The target, a plant histidine-containing phosphotransfer protein: MAAAPLEQKYVELTEDMFKEGFLDDQFVQLQQLQDPSNPGFVAEVVTLFFEDSEKIIDSITETLETDPLDFKVLDAHVHQFKGSSSSIGAQRVKNVCISFRQCCDASNKEGCVNCLQQVKREYQLVKARLETLLQLEEQIVAAGGIVPQFE

The starting design, a 76-residue, three-helix minibinder: SALRRILRGQFRFEKRIIRLIMKLLERMKKSGDPDPEYYEIIYWLLNNFKYQYKKDVEEAEEAEEEEEEEEAEEEE

Folding the sequences together gives this model.
């Protein structure tokens, strides 16, 4: 496929993700560091986010299964995930983490279980979209194009 | 403790991004001076990460103080 149609799909997906709140302006800043001489920067950052997020989600899950539940340890893991989500611009995941921390502060185990289900769901939604975005980046570069910069 | 270890790891993702940014900047310098706008973006990102790092360190120090107080109260 020629580069121009792929570049248009990339812009459209990115615009849809910002409109739906999957990404915020923090992600735009990371995209702006990517240029034709360094076309893999966003992919590297996103890949690190996936690795970090899945380890943190596993830690949260394990902590919720402990008896007695240590809400301070749980809150620390959730805070780490909130931080990572904020730093990449995963707005919807960050917002669930904010609610999750409120449940930790209240020692509300049932609320924490519900928030874990929500944060897993939101993470999988943004992960699927970011994976599509990275596939488009690879296709654009392979077609000789330039990965678009979002304004 | 487990809590102390977790809190020390709070900035792990951001540190890895910072390493990627430093590698990117090093490559740009080798092929010529980077566009000044890149320095503005990098400066902005580093300040955001530094601000978050400072908040995480303060929270970890507060948690350590609480843990030490609890241990002291339990060791009658």
């Amino acid at each position: 496929m020629a580069a121009a149609p792929l570049e248009q799909k990339y812009v459209e997906l990115t615009e849809d993700m910002f409109k739906e709140g999957f990404l915020d302006d923090q992600f735009v800043q990371l995209q702006q560091l990517q240029d034709p001489s360094n076309p893999g920067f966003v992919a590297e950052v996103v890949t690190l986010f996936f690795e970090d997020s899945e380890k943190i989600i596993d830690s949260i899950t394990e902590t919720l299964e402990t008896d007695p539940l240590d809400f301070k340890v749980l809150d620390a893991h959730v805070h780490q995930f909130k931080g990572s989500s904020s730093s990449i611009g995963a707005q919807r995941v960050k917002n669930v983490c904010i609610s999750f921390r409120q449940c930790c502060d209240a020692s509300n185990k049932e609320g924490c279980v519900n928030c874990l289900q929500q944060v897993k769901r939101e993470y999988q939604l943004v992960k699927a979209r970011l994976e599509t975005l990275l596939q488009l980046e690879e296709q654009i570069v392979a077609a000789g194009g330039i990965v678009p910069q979002f304004e | 403790s487990a809590l102390r270890r977790i809190l020390r790891g709070q900035f792990r993702f951001e540190k890895r991004i910072i390493r990627l940014i430093m590698k990117l900047l090093e490559r740009m310098k080798k092929s010529g001076d980077p566009d000044p706008e890149y320095y503005e973006i990098i400066y902005w990102l580093l300040n955001n990460f530094k601000y978050q790092y400072k908040k995480d360190v303060e929270e970890a120090e507060e948690a350590e103080e609480e843990e030490e107080e609890e241990e002291a109260e339990e060791e009658e």

The site on the target was largely helical. A nonpolar strip ran from L30, L33 and F41 through V45 to L48 and F49, bordered by acidic E51 and D52. Beside it lay a more polar face bearing K72, H79, Q80, S87 and R101. All structures and binding effects here were computed, and none was tested experimentally.

## Mutant 1

E14→D, I42→D, N48→Q and E59→G came first. E14 had hydrogen-bonded to target S87, I42 touched target L33, N48 grazed target Q26, and E59 engaged target H79 and R101. The mutant greatly underperformed the start in silico. No reliable pose emerged, perhaps because aspartate brought charge against nonpolar L33.

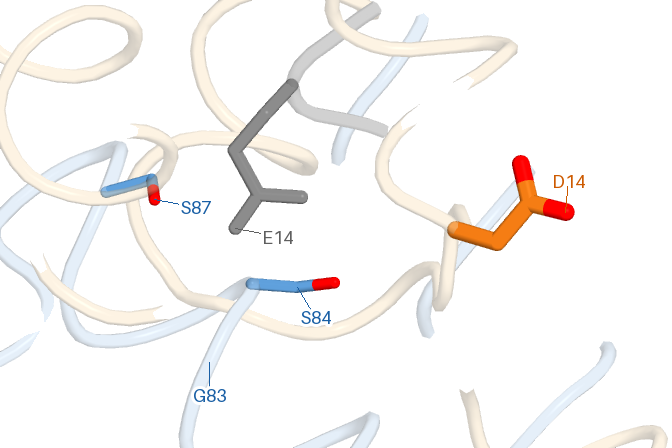
E14→D overlaid on the earlier pose near target G83, S84 and S87, with the old side chain gray, the new orange and the target blue. These views use one predicted model apiece and draw its polar contacts as dashes; the text counts only contacts that most of the models share.

## Mutant 2

Y38→L replaced a ring resting on target D35, and N48→Q again lengthened the amide beside target Q26. The modelled interaction got stronger, making this the current lead. L38 met target L33 and Q48 hydrogen-bonded to Q26, so nonpolar matching, longer reach or both may have helped.

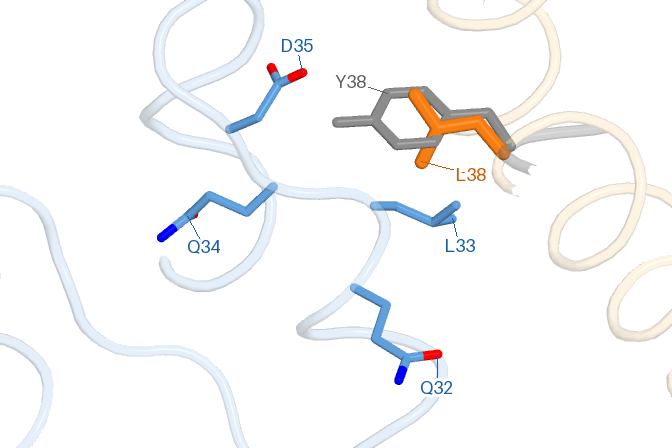
Y38→L beside target L33 and D35.

## Mutant 3

L20→F enlarged a residue lying against target F41, E44 and L48, while L38→V shortened one on target L33. The modelled interaction became much weaker. Placement was uncertain; the ring may have crowded a closely fitted surface.

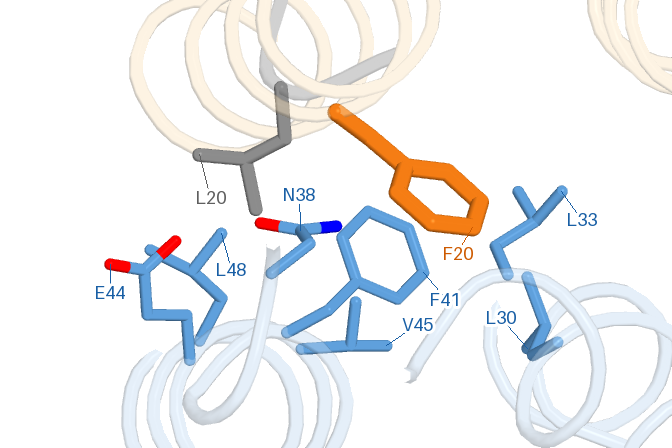
L20→F overlaid on the earlier pose near target F41, E44 and L48.

## Mutant 4

I17→E and F49→Y changed residues touching target V45 and S87, respectively. This pair underperformed badly in silico and had no dependable pose. The cost of burying a carboxylate beside valine was a plausible cause, although the tyrosine could have contributed.

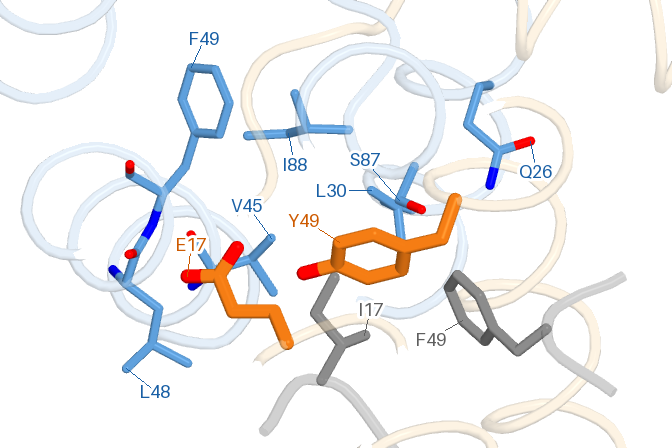
I17→E and F49→Y overlaid on the earlier pose near target V45 and S87.

## Mutant 5

L3→Y altered a contact with target K72 and V73, and E59→Q neutralized the partner of target H79 and R101. The modelled interaction weakened. Y3 lay on target A76 instead, while Q59 lost both the hydrogen bond and the salt bridge, suggesting that the charge had been useful.

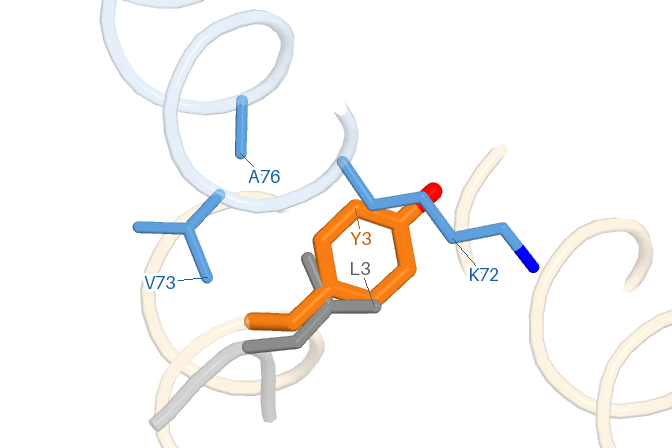
L3→Y near target K72, V73 and A76.

## Mutant 6

R12→I removed a salt bridge to target D52, and F13→H replaced a ring nestled among target L48, F49, D52, S84, S87 and I88. In silico, the mutant fell far short of the current lead. It could not be placed reliably, possibly because the smaller, polar histidine filled that pocket poorly.

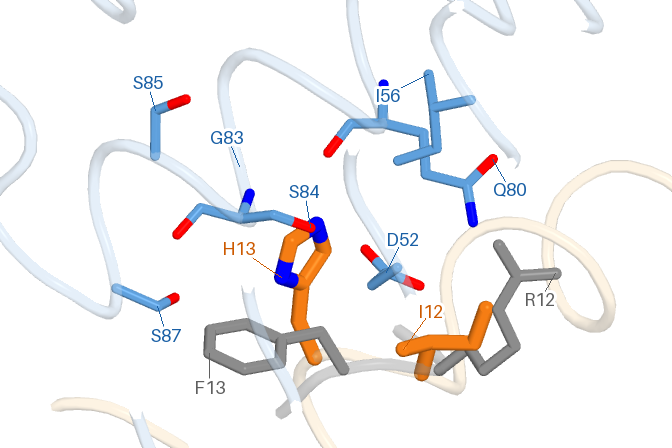
R12→I and F13→H overlaid on the earlier pose near target D52, S84 and S87.

## Mutant 7

E14→Y and Q52→Y introduced rings where the binder had met target S87 and brushed target H79. A much weaker modelled interaction followed, with no convincing pose. There may have been too little room for both against this target helix.

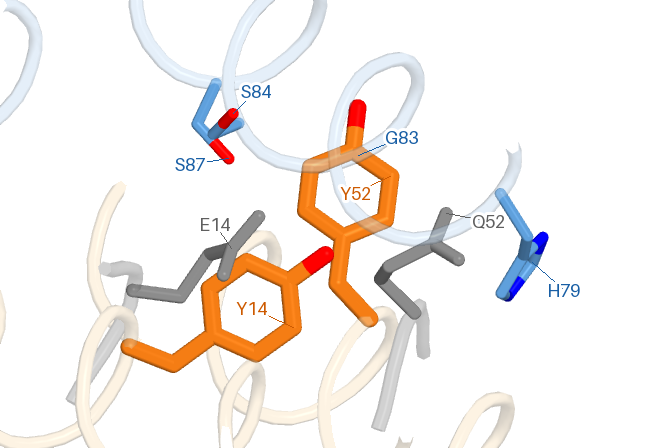
E14→Y and Q52→Y near target H79, G83 and S87.

## Mutant 8

E37→R reversed a charge that had no steady partner, and W44→F trimmed a ring on target Q29. The mutant outperformed the current lead in silico and replaced it. R37 formed a salt bridge with the target's terminal E151, while F44 only skimmed Q29. The ion pair might explain the gain, but neither substitution was tried alone.

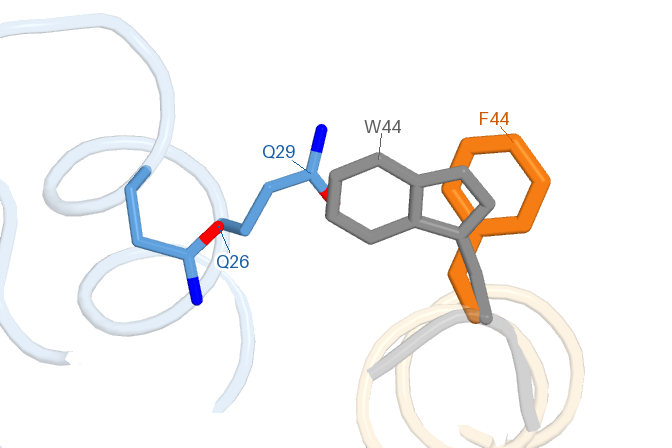
W44→F beside target Q26 and Q29.

## Mutant 9

L7→I changed a marginal contact with target A76, and R27→V removed a hydrogen bond to target N38. The modelled interaction weakened sharply. The binder sat differently, with V27 on target L33 and I7 lacking a steady partner, so one or both original residues may have helped set its orientation.

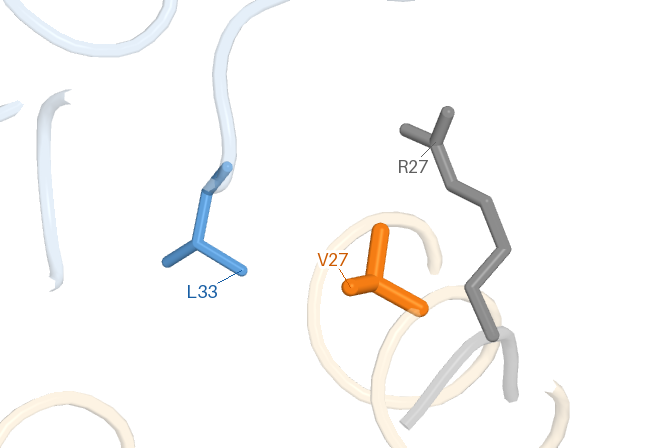
R27→V near target L33, with the old binder overlaid on the new pose.

## Mutant 10

F13→Y added a hydroxyl in the pocket by target L48 and F49, while L20→M changed a contact with target F41, E44, V45 and L48. The modelled interaction was essentially unchanged, and neither substitution was kept. Y13 hydrogen-bonded to the backbone of V45, but M20 left L48 and other bonds to target A76 and Q80 disappeared. Gains and losses probably balanced.

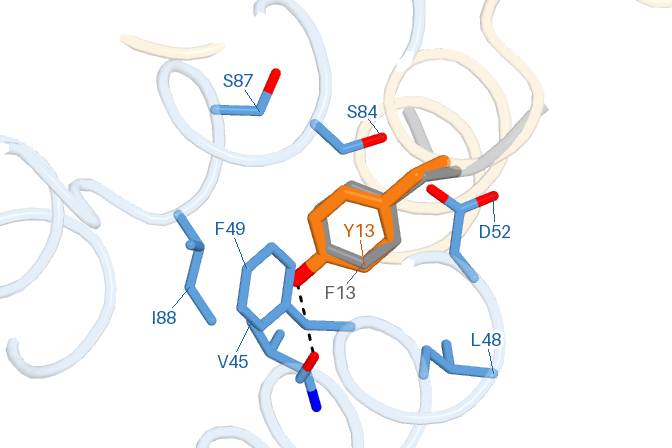
F13→Y among target V45, L48, F49 and S87.

## Mutant 11

This mutant combined Q10→T, R12→Y, I21→V and Q48→A. Q10 had bonded to target A76 and H79, R12 to target D52 and Q48 to target Q26, while I21 covered target L33 and F41. It underperformed heavily in silico. The pose shifted, leaving T10, Y12 and V21 without steady contacts, presumably because several anchors went at once.

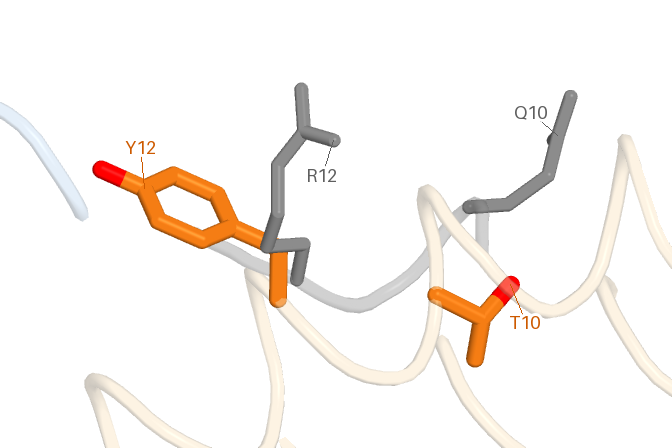
Q10→T and R12→Y, with the old binder overlaid on the new pose and no target residue near enough to draw.

## Mutant 12

L7→M, L24→N, E66→Q and E70→Y came together. L7 had grazed target A76 and L24 lay on target L33 and N38; E66 brushed target K72, with which E70 formed a salt bridge. The modelled interaction got far weaker. N24 hydrogen-bonded to N38 and the L33 backbone, but the salt bridge and hydrogen bonds from binder Q10 and E14 vanished, apparently outweighing those additions.

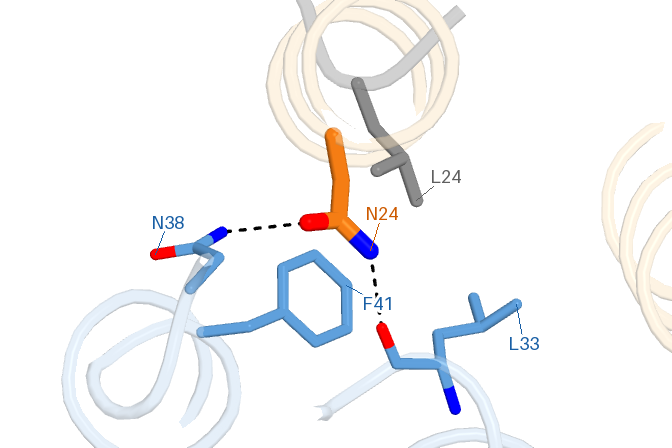
L24→N among target L33, N38 and F41.

## Mutant 13

I41→N made a contact with target Q32 and L33 polar, and L45→A shortened a residue on target Q29, L30 and L33. The modelled interaction strengthened, and both substitutions entered the current lead. N41 scarcely reached the target and A45 retained only L33, so local contacts did not explain the gain. The binder may have settled differently, since its F11 now engaged target H79 and Q80.

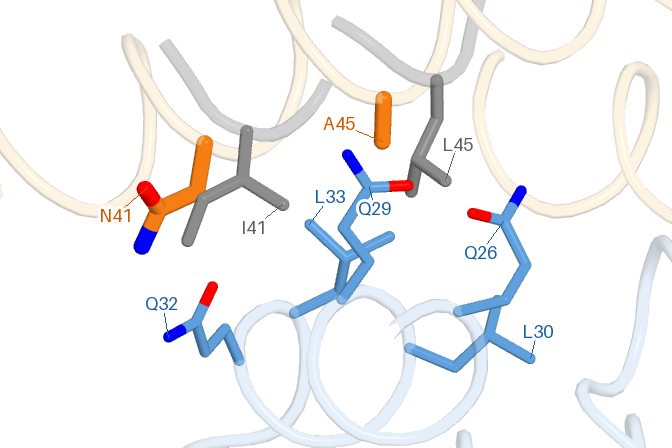
I41→N and L45→A near target Q29, Q32 and L33.

## Mutant 14

The substitutions were E14→L, L24→H, D56→V and E59→L. E14 had touched target G83, and L24 target L33, N38 and F41; D56 bonded to target H79, and E59 to target R101. The mutant markedly underperformed in silico. H24 bonded to the L33 backbone, but V56 and L59 could not replace the acids' polar bonds, a likely part of the large loss.

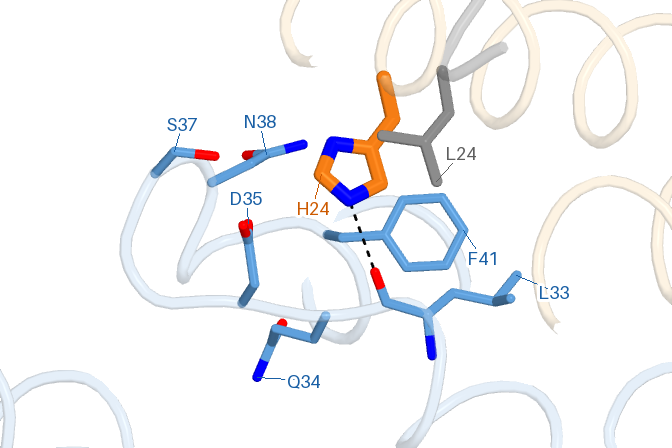
L24→H near target L33, N38 and F41.

## Mutant 15

G9→Q, Q10→L, I17→L and I42→A spanned the interface. G9 and Q10 had adjoined target Q80, with Q10 also bonding to the backbone of target A76; I17 touched target V45 and S87, and I42 target L33. Outperforming in silico, this mutant became the current lead. L10 rested on A76 and Q80, and L17 reached target L30 as well as V45, while Q9 and A42 made little contact. Better-fitting leucines, or binder R12's renewed salt bridge to target D52, could have contributed.

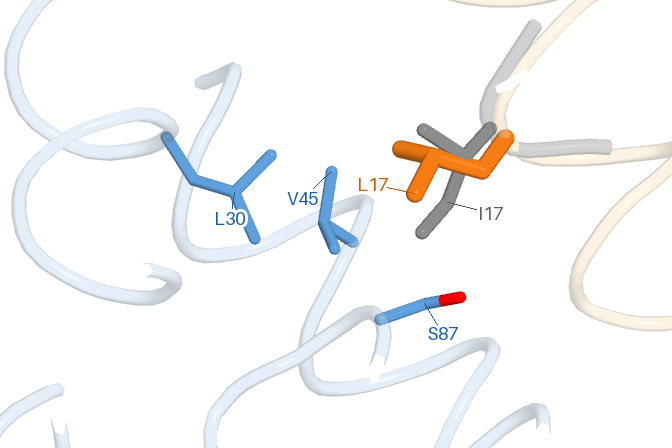
I17→L among target L30, V45 and S87.

## Mutant 16

L38→R replaced a contact with target L33 and D35, and A42→S changed a residue just reaching L33. The modelled interaction held about steady, and the current lead stayed. R38 still touched target D35 and bonded to the backbone of target Q32, while S42 remained peripheral. This edge seemed to tolerate polar groups.

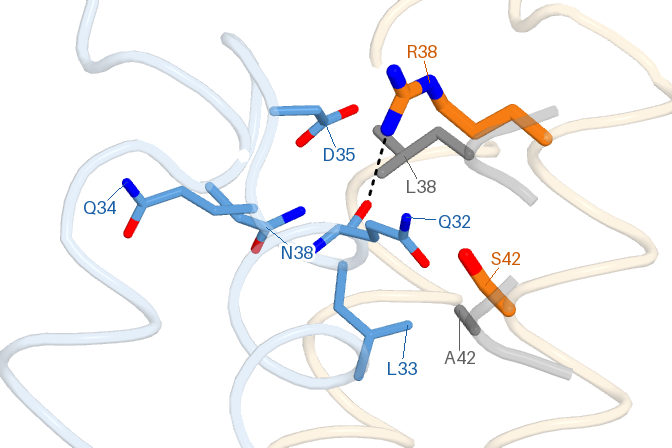
L38→R and A42→S near target Q32, L33 and D35.

## Mutant 17

F11→I, R12→D, F49→Q and E67→D were combined. F11 had lain on target H79 and Q80, R12 paired with target D52, binder F49 touched target L30 and S87, and E67 sat near target D70. The modelled interaction was far weaker. I11 and D12 lost steady contact, although Q49 bonded to the S87 backbone and D67 met target K72. Lost aromatic packing and repulsion from D52 were plausible causes.

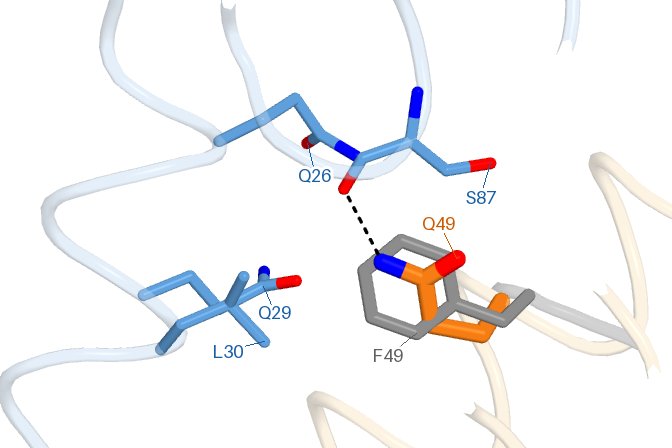
F49→Q near target L30 and S87.

## The resulting design

The best design overall was mutant 15: SALRRILRQLFRFEKRLIRLIMKLLERMKKSGDPDPRLYENAYFALNQFKYQYKKDVEEAEEAEEEEEEEEAEEEE

It carried G9→Q, Q10→L, I17→L, E37→R, Y38→L, I41→N, I42→A, W44→F, L45→A and N48→Q. It far outperformed the start in silico, with a confidently predicted interface.

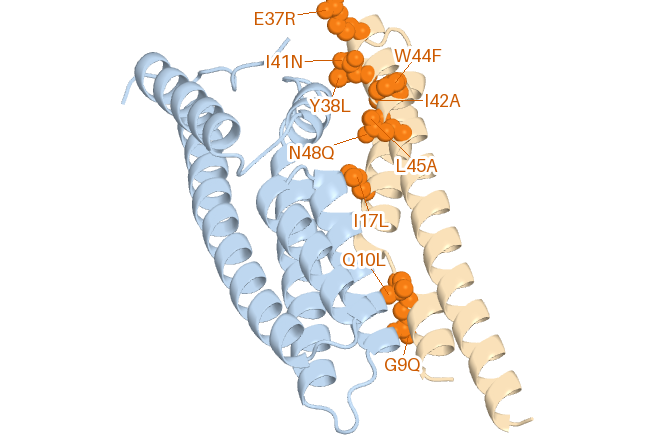
The final complex, with the target pale blue, the binder pale orange and side chains differing from the start as orange spheres.

Because substitutions always came in groups, preferences at single positions remained inferences. The predictions favored a nonpolar face on binder helix 2: phenylalanine or tyrosine at 13 in the pocket by target L48 and F49, with L17, L20, I21 and L24 along the adjoining strip. Around it they favored binder L10 and F11 on target Q80, binder F49 on target L30, a positive R12 facing target D52, an amide at 48 reaching target Q26, and acids at 56 and 59 facing target H79 and R101.

Binder positions 38, 41, 42 and 45 accepted smaller or polar residues. The predictions disfavored combinations that put acids at 12, 17 or 42, added rings at 14, 20 or 52, made 24 polar, or stripped away the flanking salt bridges.